Shaping a minibinder against an inorganic diphosphatase

This site on an inorganic diphosphatase from the Terrabacteria group mixes greasy side chains with charged groups and exposed backbone. A binder has to cover the nonpolar surface while leaving the polar atoms either a partner or access to water.

Target sequence: MENYLGKRVNVIIDRPLGSNHPKYNLIYTLNYGYIPNTISGDGKEFDCYIIGEFEPLKKYEGYVVAIIKRENDVEDKLVVCREFNKYNKDQIKSLVEFQERFFKSQVVTMIK

Starting minibinder, 66 residues: SKELYKLFFEMNRVLQEGGPDMLEKLIRLHNRFKQLMKELGQEDNDFFQHLYKAIKVIIKKLQQQQ

Here is the predicted structure of the unmutated complex.
Amino acid sequence: MENYLGKRVNVIIDRPLGSNHPKYNLIYTLNYGYIPNTISGDGKEFDCYIIGEFEPLKKYEGYVVAIIKRENDVEDKLVVCREFNKYNKDQIKSLVEFQERFFKSQVVTMIK
Amino acid sequence: SKELYKLFFEMNRVLQEGGPDMLEKLIRLHNRFKQLMKELGQEDNDFFQHLYKAIKVIIKKLQQQQ
Repeated sequence: MENYLGKRVNVIIDRPLGSNHPKYNLIYTLNYGYIPNTISGDGKEFDCYIIGEFEPLKKYEGYVVAIIKRENDVEDKLVVCREFNKYNKDQIKSLVEFQERFFKSQVVTMIK
Repeated sequence: SKELYKLFFEMNRVLQEGGPDMLEKLIRLHNRFKQLMKELGQEDNDFFQHLYKAIKVIIKKLQQQQ
């Protein structure tokens, strides 16, 4: 997962900004999707938060600027943005808080 | 600026809880967020504008579902 930091990726959006989660009472306050042809610890493609965008999207090309490390590594998430260093850790945490509030997680960026 | 983050998190909580008053509560908090941005001189802050605009999209979608 950490080897993706700084890489340019293509994301397919399956939870656009404003959409409802199919099972939980959750409305997405950002665009959320996955990177095709990747395999995470749960056997699914890597999930990604898109930050810095104000409209619902179908797809996105950007850079991996952070990783959301949940205490269970099989559910780690990537954070994708058009620009490096635009958002600090607290800002990233705020943007993903709507979903990450239900987990113990931390934001990991390219600089340790 | 901690108060702006707290308002955003409150809006996230309202969205998660739902209920018959969700849209009314969300609009009230969204208006308070804008007013607080003005009071703090943060109307031109790109990050707080991002937060504000993301919720505005959601409010418009919810209003269209009537």

Structures and outcomes here are computed rather than measured, each effect on binding reflecting how a model judges the predicted interface.

At the start, binder helix 1 lies against target helix residues S94, E97, F98 and F102 and reaches loop residues N25 and I27. Binder helix 3 runs from target Y87, Q91 and L95, past G52 and F54, to L17 and T29. Each mutant is made from, and compared with, the best design so far, called the parent.

1. If F9A is introduced into the binder, binding is predicted to weaken greatly. In helix 1, the F9 ring rests against target S94 and E97, whereas alanine only grazes E97. Binder I58 also loses target L17. A methyl group probably leaves too much of the target helix uncovered. The parent stays.

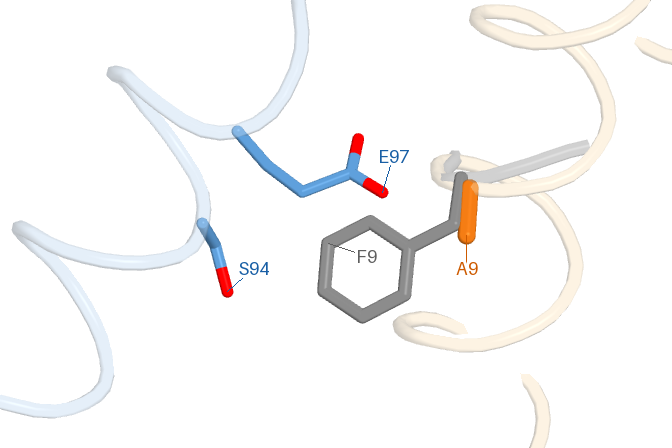
F9A beside target S94 and E97, with the old side chain gray, the new one orange and target residues blue. These views use one predicted model apiece and draw its polar contacts as dashes; the text goes by what most predictions agree on, which may be fewer bonds.

2. Mutant F47Y is classed by the prediction as strongly affinity-reducing. This helix 3 ring still meets target Y87, Q91 and L95, and gains hydrogen bonds to S94 and the Q91 backbone. However, binder N12 loses target E97 and F98, and binder E17 loses its backbone hydrogen bond to target N25. Accommodating the hydroxyl may shift the binder at helix 1's expense. F47 is kept.

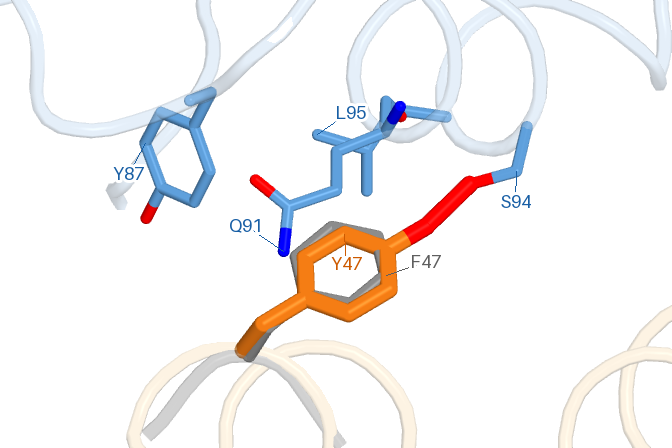
F47Y with target Y87, Q91, S94 and L95.

3. After Q16L and I58Y, the modelled interface is plausibly far less stable. In the parent, Q16 in helix 1 touches target F102 and makes a backbone hydrogen bond to N25, while I58 in helix 3 sits against target L17, I27 and T29. The mutant cannot be placed reliably, so there are no new contacts to explain the result. Both substitutions are dropped.

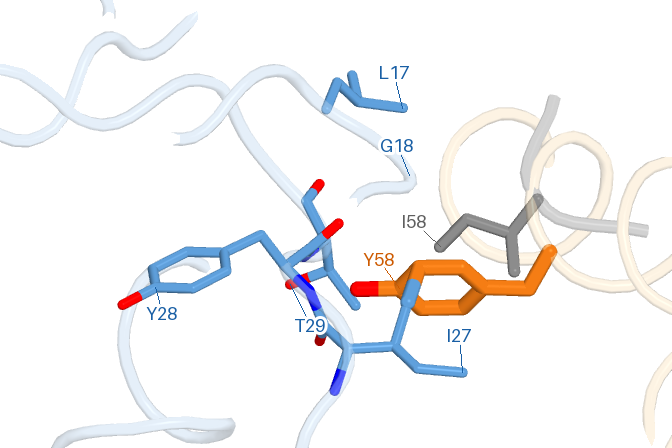
I58Y with target L17, I27 and T29.

4. Predicted binding for F9K with H50M is likely far worse than the parent's. Binder K9 forms a salt bridge with target E97 but leaves S94. In helix 3, M50 reaches target Y87 but lacks histidine's hydrogen bond to the G52 backbone. Binder N12 and E17 lose hydrogen bonds too. The new charge pair apparently cannot repay these losses, and the parent stands.

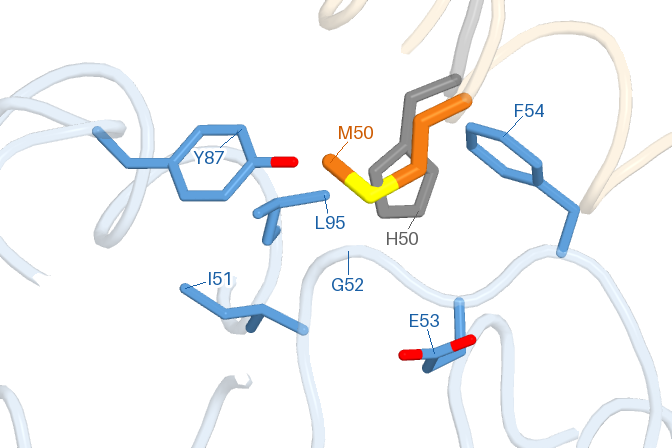
H50M with target G52, F54, Y87 and L95.

5. With L15G and E17S, both in helix 1, the binder is expected to grip the target worse. Leucine's contact with target I27 nearly vanishes, and S17 only brushes target N25, where E17 makes a backbone hydrogen bond. Binder Q16 gains hydrogen bonds to target R101 and the F98 backbone, but lost packing and glycine's poor helix propensity may outweigh them. Neither substitution is kept.

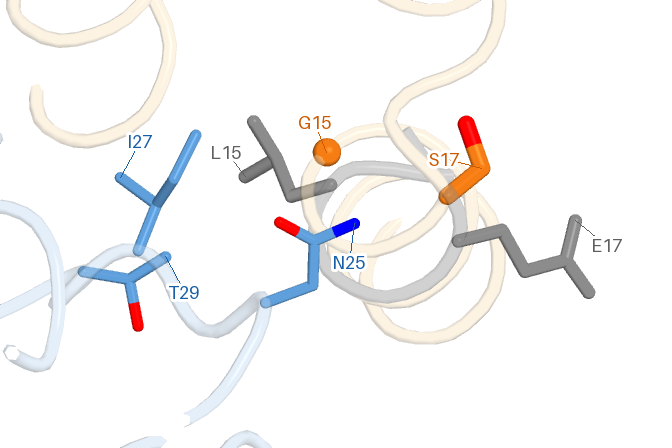
L15G and E17S with target N25, I27 and T29.

6. If L15A and F47W are introduced, predicted binding weakens. Both positions keep their target partners, but binder H50 loses target G52, hydrogen bond included, and binder L51 loses target L95. The bulky indole may push its neighbors away, although the smaller residue at 15 could also contribute. The parent is unchanged.

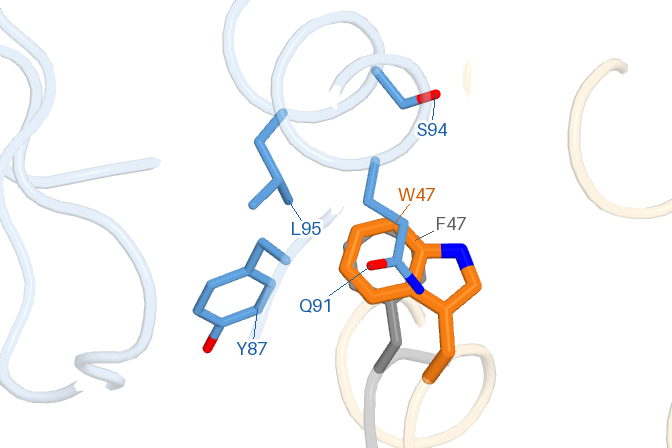
F47W with target Y87, Q91, S94 and L95.

7. The mutant combining H50S and I58V is classed as affinity-enhancing in the prediction and becomes the parent. S50 retains target F54 but gives up L95 and the hydrogen bond to G52. V58 retains target I27 and T29 but not L17. Contacts are only lost, so they do not explain the gain, and neither substitution can be credited alone.

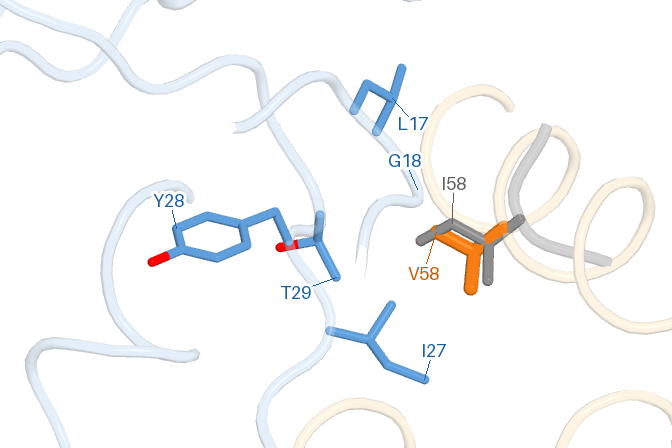
I58V with target L17, I27 and T29.

8. The computed interface after D44N and S50Y is plausibly more stable. Binder loop position 44 has no lasting target contact in either form. Where S50 meets only target F54, Y50 also lies against G52, E53, Y87 and L95, and hydrogen-bonds to the G52 backbone. Tyrosine seems the likelier contributor, since it can cover nonpolar surface while satisfying a backbone group, but it is not tested alone. Both substitutions carry forward.

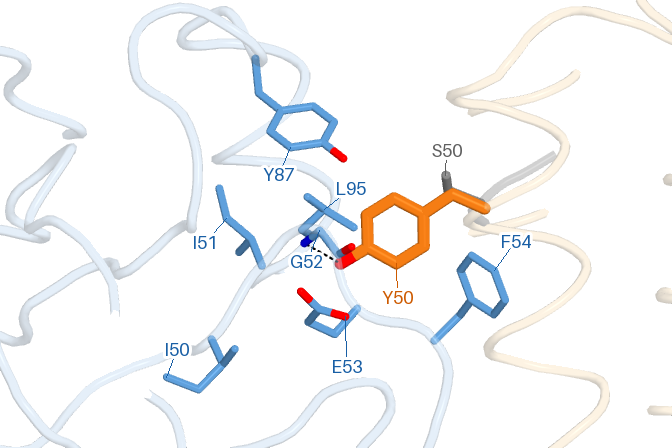
S50Y with target G52, E53, F54, Y87 and L95.

9. Predicted binding for K61Y with Q65L, near the end of helix 3, is likely equal to the parent's. Position 61 trades target G18 for L17 and P56, and position 65 loses a faint contact with target N20. Meanwhile, binder I55 and V57 lose target T29 and P56, respectively. Gains and losses may cancel, and the parent is retained.

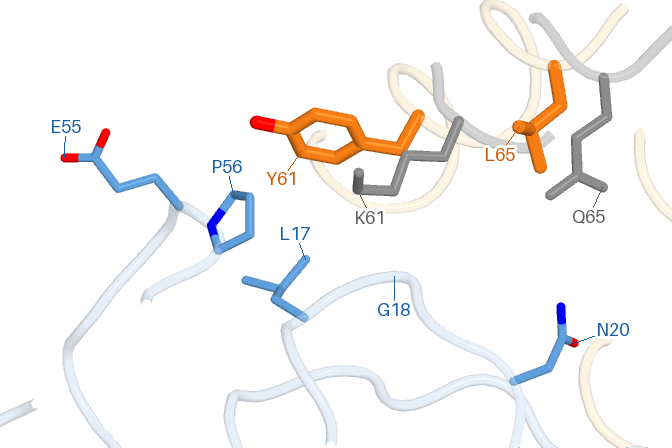
K61Y and Q65L with target L17, G18, N20 and P56.

10. With F9N and K53S, the binder is predicted to hold the target less well. N9 keeps target E97 and the backbone hydrogen bond to R101 seen in this parent, but loses S94. S53, in helix 3, still touches target F54. Loss of the ring is a reasonable suspect given F9A, though K53S may share the cost. Both are discarded.

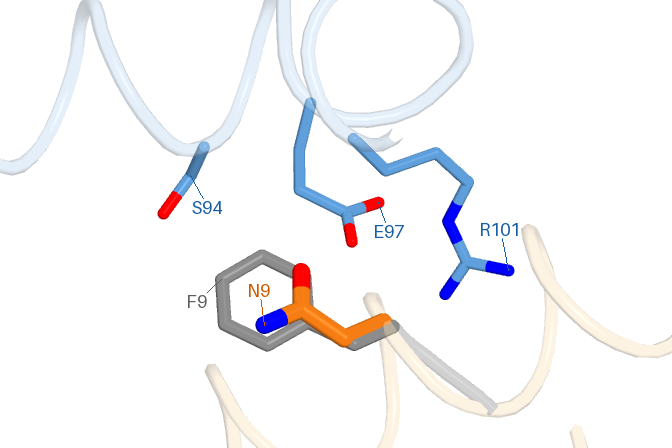
F9N with target S94, E97 and R101.

11. Introducing N12S and F47M is expected to weaken binding sharply. N12 hydrogen-bonds to target E97 and leans on F98, while the shorter serine only skims F98 and R101. M47 keeps the ring's partners, but binder I55 and V58 both lose target T29. The missing hydrogen bond, a flexible chain replacing a rigid ring, or both could be responsible. The parent stays.

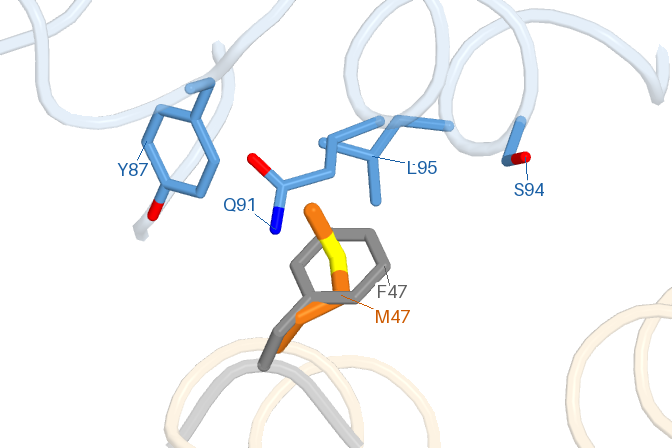
F47M with target Y87, Q91, S94 and L95.

12. The mutant carrying F9M and L15M is computed to be affinity-neutral. M9 keeps target E97 but loses S94 and the backbone hydrogen bond to R101, while M15 reaches target T29 as well as I27. Long nonpolar side chains may be adequate at both positions, or a gain at one may mask a loss at the other. Neither is adopted.

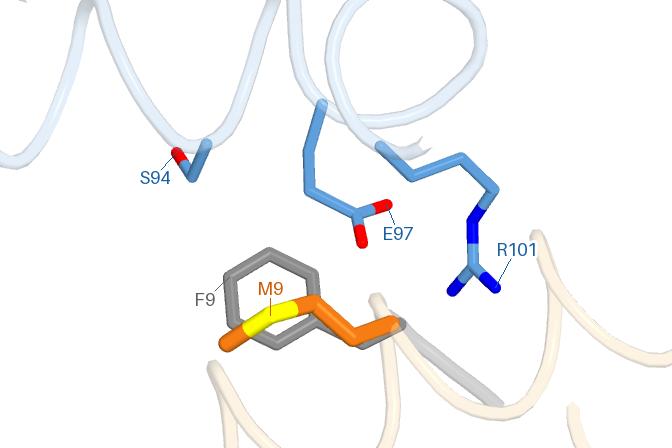
F9M with target S94, E97 and R101.

13. After Y50H and K53F, the modelled interface is plausibly less stable. Histidine preserves the hydrogen bond to the target G52 backbone but no longer reaches E53 or Y87. F53 meets target F54 as lysine does, and M22 in binder helix 2 loses target I27. The smaller ring at 50 may cover the site less well. The parent keeps Y50 and K53.

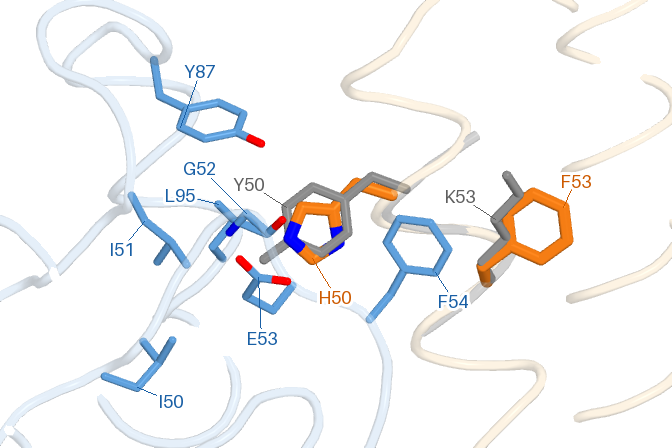
Y50H and K53F with target G52, E53, F54 and Y87.

14. Predicted binding for A54I is likely better than the parent's, and this mutant takes its place. In helix 3, A54 sits at the edge of contact with target L17, T29 and F54. Isoleucine settles against T29, which binder I55 and V58 relinquish, and binder Y50 gains a hydrogen bond to the target E53 backbone. This lone substitution earns the credit, probably by filling space that alanine leaves open.

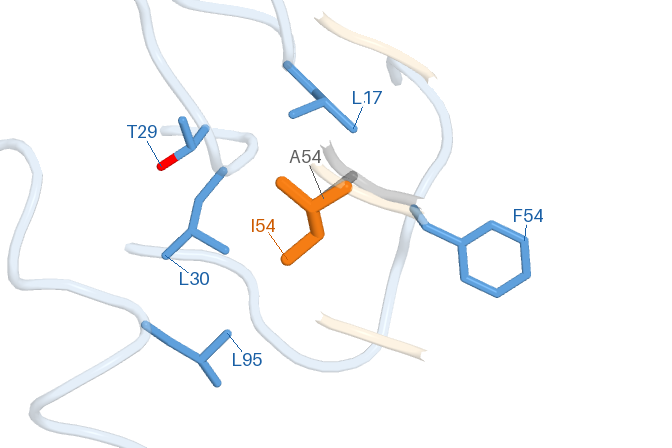
A54I with target L17, T29 and F54.

15. With Y50F and I55T, the binder's predicted grip is worse. F50 retains most of tyrosine's neighbors but loses target Y87 and the hydrogen bonds to the G52 and E53 backbone. T55, in helix 3, loses isoleucine's marginal contact with target T29. The missing hydroxyl is a plausible cause, though threonine could also unsettle the helix. Neither substitution is carried forward.

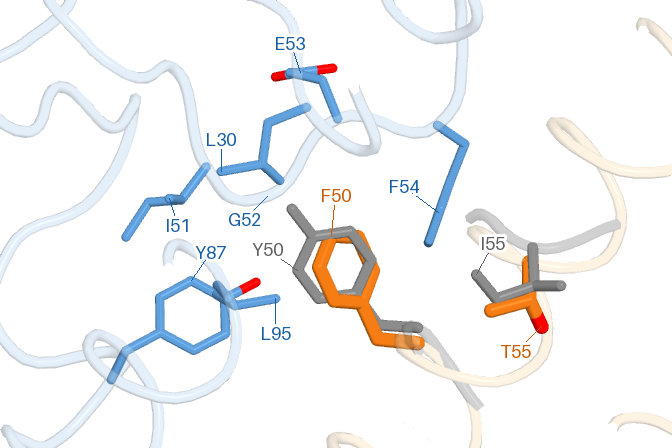
Y50F and I55T with target G52, E53, F54 and Y87.

16. If L15I and F47L are introduced, binding is predicted to fall steeply. I15 still meets target I27, while L47 keeps target Y87 and Q91 but loses L95. Binder F9 and Y50 lose their hydrogen bonds to target R101 and E53, respectively, although binder R13 gains a salt bridge with target E97. Leucine may fill the ring's place poorly, but its effect is not isolated. The parent stands.

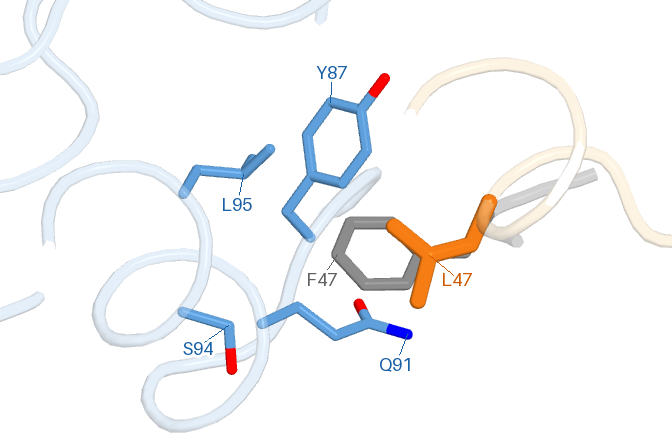
F47L with target Y87, Q91, S94 and L95.

The best design is mutant 14, which carries D44N, H50Y, A54I and I58V relative to the start and is predicted to bind far better.

Final sequence: SKELYKLFFEMNRVLQEGGPDMLEKLIRLHNRFKQLMKELGQENNDFFQYLYKIIKVVIKKLQQQQ

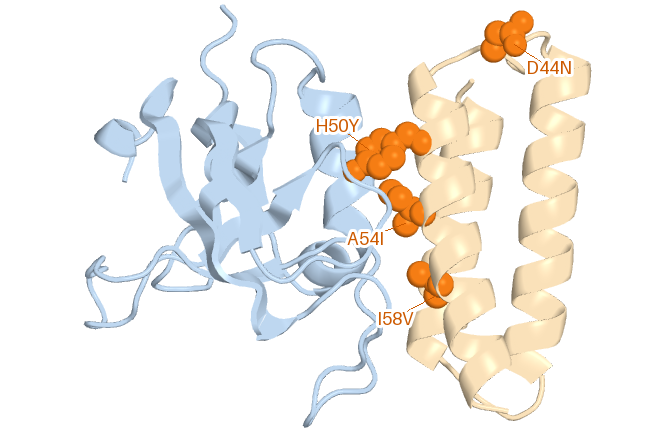
The final complex, with the target pale blue, the binder pale orange and side chains that differ from the start as orange spheres.

On binder helix 3, the predictions favor phenylalanine at 47 against target Y87, Q91 and L95. Every mutant replacing it fares worse, although only tyrosine is tested alone. They favor tyrosine at 50, offering a broad ring and hydrogen bonds to the backbone of target G52 and E53, and isoleucine at 54 against target T29. Valine at 58 is compatible with improvement, but its own contribution is unresolved.

On helix 1, the predictions favor a large nonpolar residue at 9 over target E97. Paired substitutions also suggest keeping asparagine at 12 to hydrogen-bond with E97, and leucine or methionine at 15 against target I27. They argue against trimming these side chains, and against adding a hydrogen bond or salt bridge at the cost of contacts elsewhere in the interface.